Tuning a helical minibinder against a Gracilibacteria toxin

How can a helix cover an exposed greasy patch while also satisfying the charges around it? That was the problem on this toxin from unclassified Candidatus Gracilibacteria, where isoleucine-rich strands and a helical stretch form a site bordered by acidic and basic side chains. All structures and outcomes here were computed, so the effects on binding, however believable, remain predictions.

Target sequence, possibly one domain of the toxin: MYIHYNIQKYTMLIEWDEEKNEKLKIERGFSFEQVRDKIINDDIIAIIPNDNYENQEKYILLIDDYPVVCPFVKTDKGVFLKTIFPDRRLKKFIKDI

Starting 82-residue binder: RSLSAALLLIERRRMRREMERIAREYLRRVKRERRRRGGGDDDAIEYIQFAASYFLRQGARARSVEEIERLFRKFLRLLRRQ

The binder began with F50, Y47 and Y54 of its second helix against target F93, while its third helix reached target D96 and I97. Each step was compared with the baseline, meaning the best design so far. Mutations always refer to the binder.

Step 1. D43E lengthened an acid paired with target R89, and Q49Y replaced a glutamine that only grazed target I48 and D51. The pair was predicted to be helpful and became the baseline. E43 now formed a salt bridge with target R88, while Y49 lay against target D51 and hydrogen-bonded to it. Binder K31 also reached that aspartate. Better pairing with the charged rim may explain the gain, though neither mutation was tested alone.

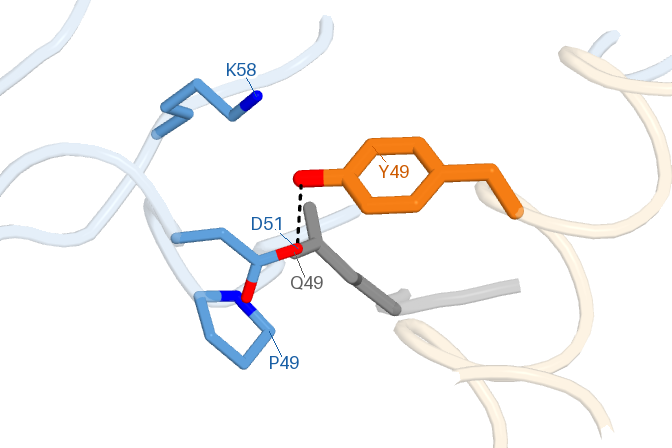
Q49Y near target P49, D51 and K58, with the old side chain gray, the new one orange and target residues blue. Here and below, any dashes link polar atoms that lie close in one sampled model; the text goes by what most predictions agree on, which may be fewer bonds.

Step 2. D41H changed a residue that brushed target R89. Y47A removed a ring that rested on target K92, F93 and D96 and hydrogen-bonded to D96. The variant ranked far lower, with no reliable placement on the toxin. Losing the tyrosine was the likelier cause, since alanine offers little surface and no side-chain hydrogen bond.

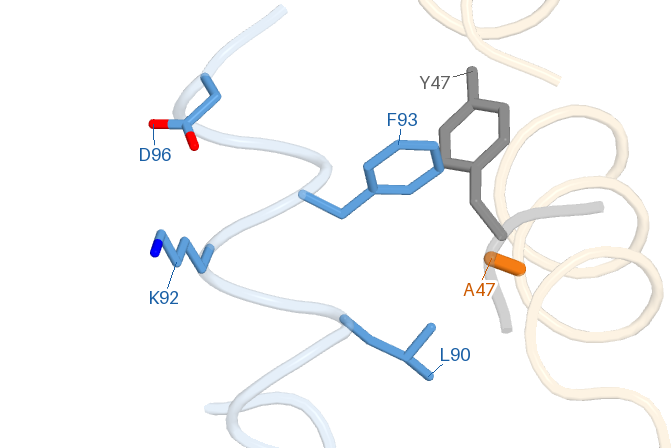
Y47A beside target L90, K92, F93 and D96.

Step 3. E43H and Y49R altered the partners of target R88 and D51. L78I and R81A changed two residues lying on target D96, with R81 also bonded to the backbone of target K92. The modelled interaction got weaker. In a shifted pose, H43 touched target R89, R49 paired with target D51 and I78 met target D96 and I97, but A81 made no lasting contact. The new contacts apparently did not repay those lost by binder E43, R81 and K31.

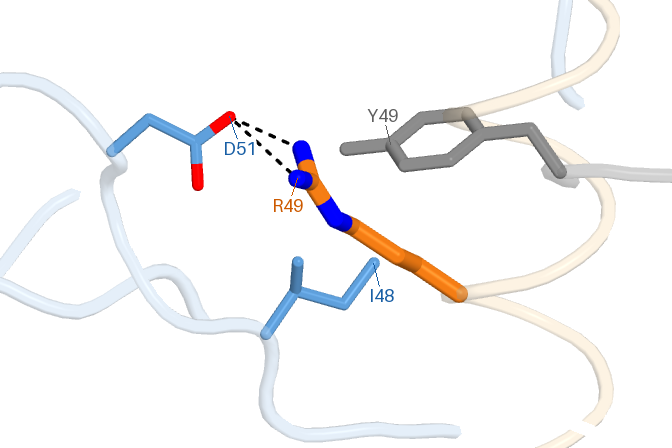
Y49R with target I48 and D51.

Step 4. E46Q neutralized the partner of target R89, Y47M replaced the tyrosine on target K92, F93 and D96, A51S changed a residue just short of target F93, and R57Y replaced an arginine contacting target I47 and E57. Together they were predicted to be very harmful. The binder moved and Y57 spread along target residues 44 to 47, but M47 kept only target F93 and Q46 merely touched target R89. Giving up two salt bridges and a hydrogen bond probably outweighed the added packing.

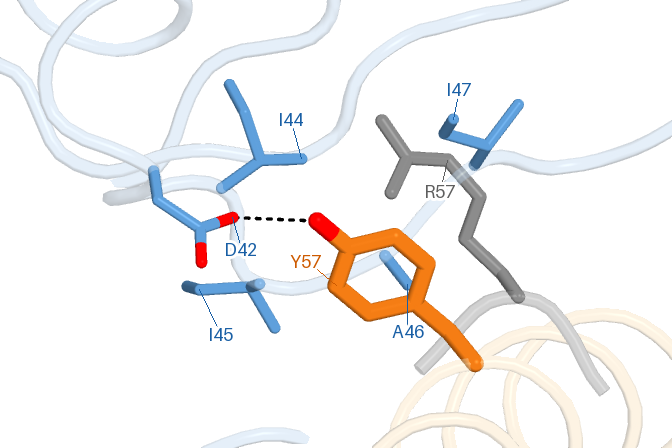
R57Y alongside target D42, I44, I45, A46 and I47.

Step 5. F50H changed the ring nestled among target I48, R89, L90 and F93. With it came G40M, at a loop glycine whose contact was a backbone hydrogen bond to target R89; L78F, over target D96; and L27V, outside the interface. This design ranked much lower, and its pose was uncertain. Polar histidine in a largely greasy spot was a reasonable suspect, though the loop may also have needed glycine's flexibility.

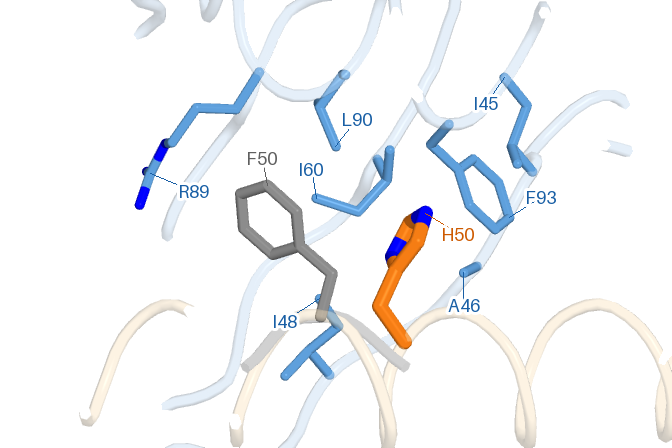
F50H among target I45, A46, I48, I60, R89, L90 and F93.

Step 6. K31E and E43K reversed the charges facing target D51 and R88, Y49R replaced the tyrosine on target D51, and L78G removed the leucine on target D96. The modelled interaction became much weaker. R49 bridged to target D51, but E31 and G78 had no stable partners and K43 only skimmed target F93. As the binder shifted, Y47 lost its hydrogen bond. Turning two attractions into potential repulsions likely contributed.

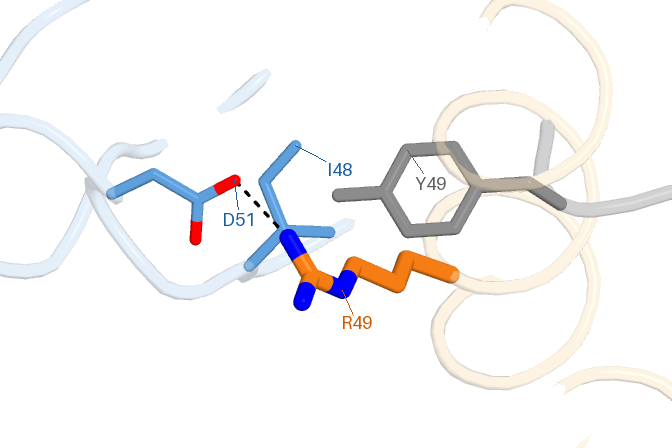
Y49R next to target I48 and D51.

Step 7. Four neighbors changed together: E46W at the salt bridge to target R89, Y47Q and F50G at two rings on target F93, and S53F at a serine against target I48. The set was predicted to be strongly harmful, and no dependable pose emerged. Adding aromatics elsewhere on the helix seemingly could not replace the two removed.

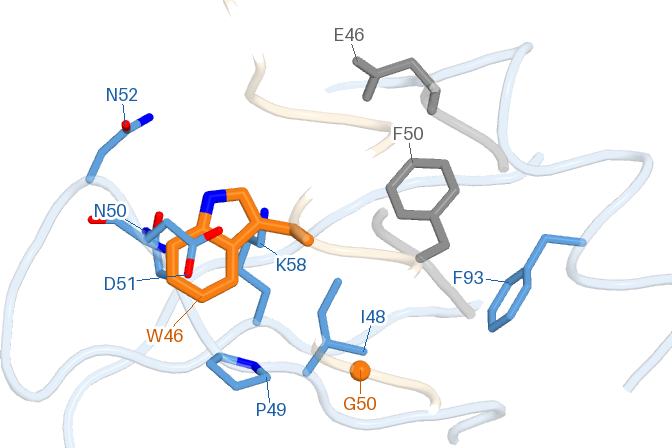
E46W and F50G near target I48, P49, D51, K58 and F93.

Step 8. F50E put an acid in place of the ring on target I48, R89, L90 and F93. It came with G40W at the backbone link to target R89, R57I at the contact with target I47 and E57, and L78F over target D96. The result ranked far below the baseline, again without a trustworthy pose. Burying a charge is costly, so E50 was a plausible culprit, but the other three could not be cleared.

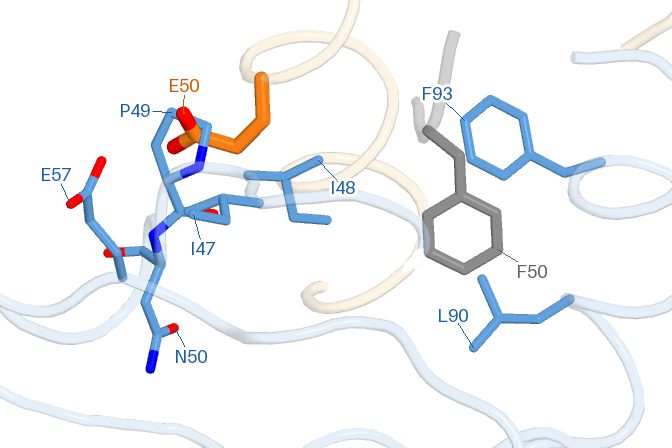
F50E with target I47, I48, P49, L90 and F93.

Step 9. Y54H, on its own, replaced a tyrosine packed against target A46 and F93. The modelled interaction weakened sharply, and the binder could not be placed with confidence. This arrangement presumably depended on the larger, less polar ring covering those residues.

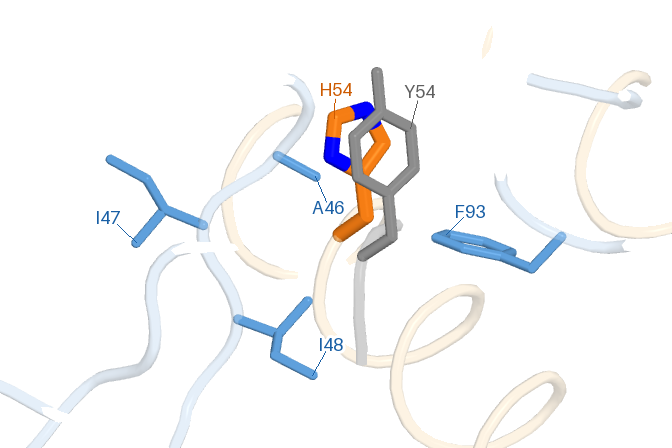
Y54H near target A46, I47, I48 and F93.

Step 10. S53D charged the serine on target I48, and K74W put a bulky ring where lysine touched target I97. The pair ranked much lower and gave no convincing pose. An acid beside isoleucine or crowding by tryptophan could each have been responsible.

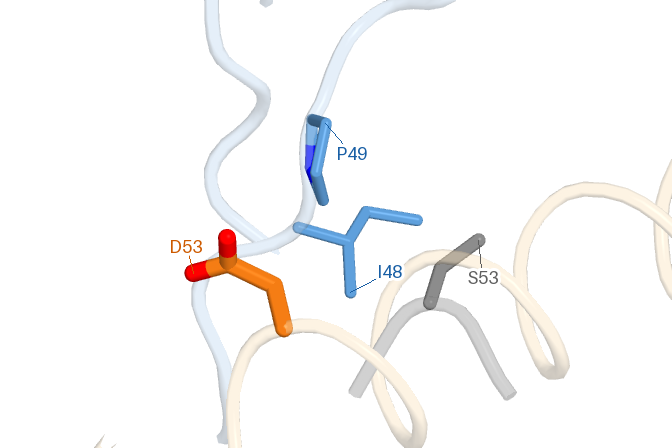
S53D beside target I48 and P49.

Step 11. D42R reversed the charge of a binder residue with no regular target partner. This single mutation was predicted to be helpful and was carried forward. R42 formed a salt bridge with target D51, which binder K31 released. The pose shifted too: binder E46 paired with target K58, E43 moved from target R88 to F93, and Y54 now rested on target I97. A positive charge suited the nearby aspartate, though the reseating may have mattered as much.

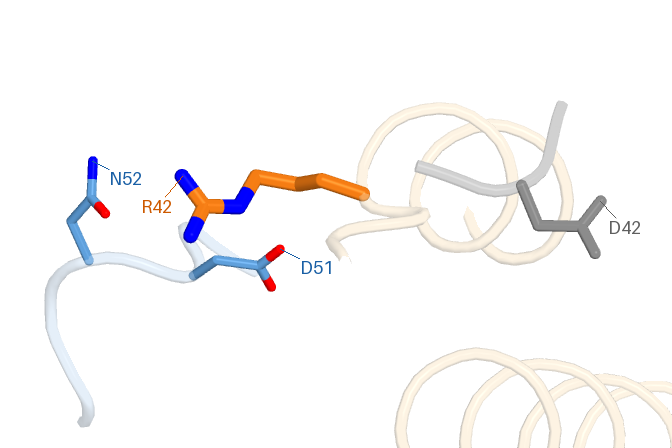
D42R with target D51 and N52.

Step 12. E43S shortened a side chain on target F93, and Y47I replaced the tyrosine on target F93 and D96. The modelled interaction got far weaker. S43 fell out of contact and I47 held only target F93, while binder K74 let go of target I97. Hydrophobic bulk at position 47 seemed insufficient without the ring and hydroxyl, although E43S may have shared the blame.

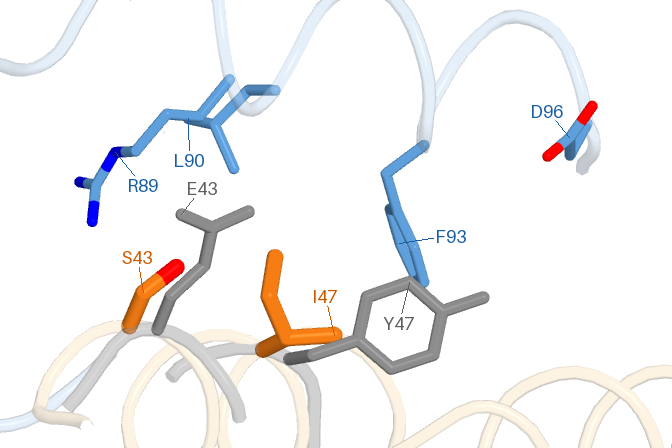
Y47I and E43S facing target R89, L90, F93 and D96.

Step 13. Y54H returned, this time replacing a tyrosine on target I97, together with R12A, G39V and V65I at positions outside the interface. The combination was predicted to be harmless, with no clear gain, so the baseline stayed. H54 kept target I97 and hydrogen-bonded to the backbone of target I45, perhaps offsetting its smaller surface. The other three remained out of contact.

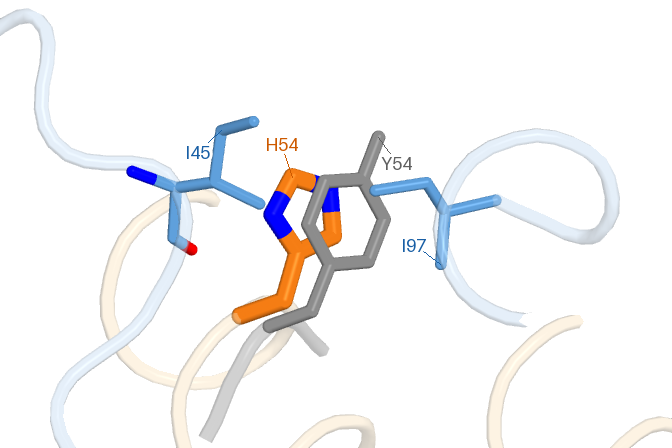
Y54H with target I45 and I97.

Step 14. R42L, R61N and R81L removed arginines paired with target D51, D42 and D96 respectively, and Y47F deleted the hydroxyl bonded to target D96. The design ranked far lower and had no well-defined pose. Stripping away so many partners of the acidic rim was the probable reason, but no single loss was isolated.

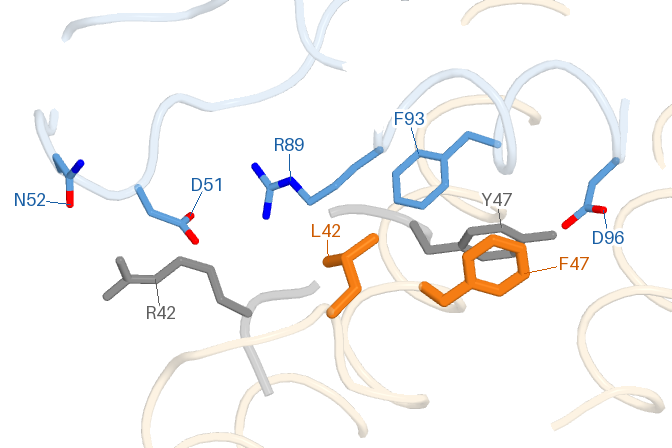
R42L and Y47F near target D51, N52, R89, F93 and D96.

Step 15. Y54H was tried alone at the tyrosine on target I97. It ranked about level with the baseline and was not kept. Histidine again touched target I97 and bonded to the backbone of target I45. The contrast with step 9 suggested that the reseated helix had given this position surroundings that could accept a polar ring.

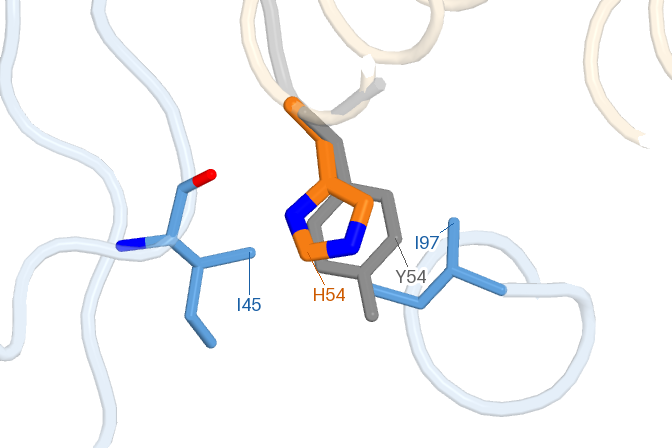
Y54H alone, beside target I45 and I97.

Step 16. A6I enlarged a first-helix residue that made no lasting target contact. The modelled interaction was essentially unchanged, and the mutation was dropped. I6 did not engage the toxin either, which probably explained the indifference.

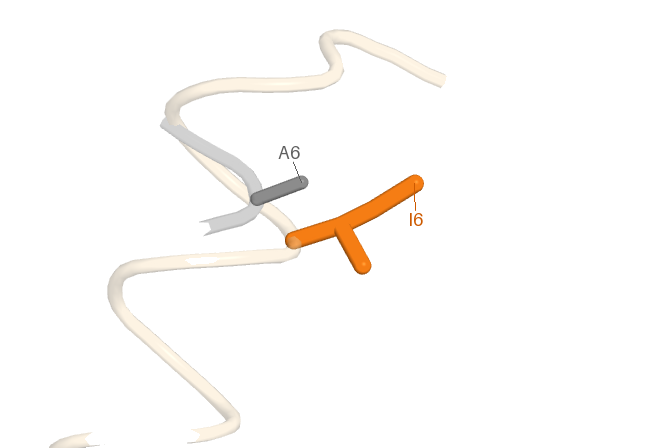
A6I, with no target residue close enough to draw.

Step 17. G40D, L56Q, V65I and Q82L all changed positions then lacking a steady target partner. They were predicted to be helpful as a group and were kept. None gained a contact. Binder E46 no longer sat near the like charge of target D51, but R42 also lost its salt bridge there, so the contacts did not clearly explain the improvement.

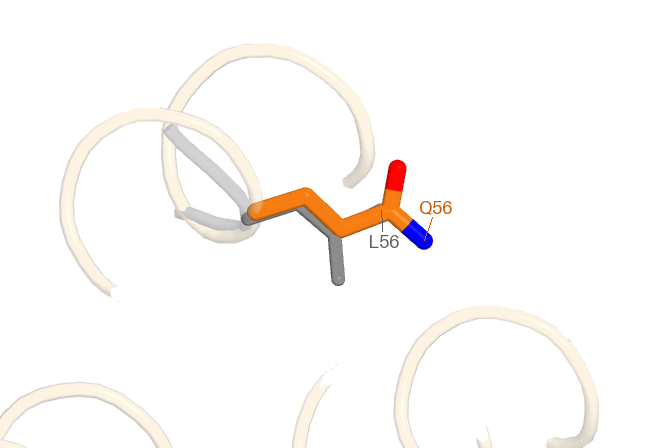
L56Q, with no target residue near enough to show.

The best design came from step 17 and carried D43E, Q49Y, D42R, G40D, L56Q, V65I and Q82L. It ranked far higher than the start, with a confidently predicted interface.

Final binder: RSLSAALLLIERRRMRREMERIAREYLRRVKRERRRRGGDDREAIEYIYFAASYFQRQGARARSIEEIERLFRKFLRLLRRL

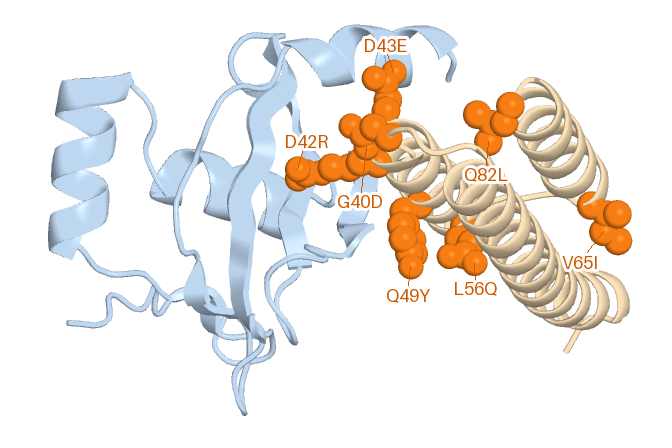
The final complex, with the target pale blue, the binder pale orange and side chains that differ from the start as orange spheres.

The predictions favored an aromatic center on the second helix. Binder F50 ended among target I45, A46, I60, F93, I94 and I97, while Y47 covered target F93 and hydrogen-bonded to D96. Every variant altering either ranked far lower, though always with other mutations present. Y49 and a small S53 fitted along the target strand, and position 54 accepted tyrosine or, only after the pose shifted, histidine.

Around that center, the models favored matched charges: binder E43 with target K92, E46 with target K58 and R89, R57 and R61 with target D42, and R81 with target D96, with binder K74 and L78 closing on target I97 and D96. Arginine was preferred to aspartate at binder position 42, even though its salt bridge did not last. The predictions argued against shrinking or charging the central rings and against removing or reversing several rim charges at once.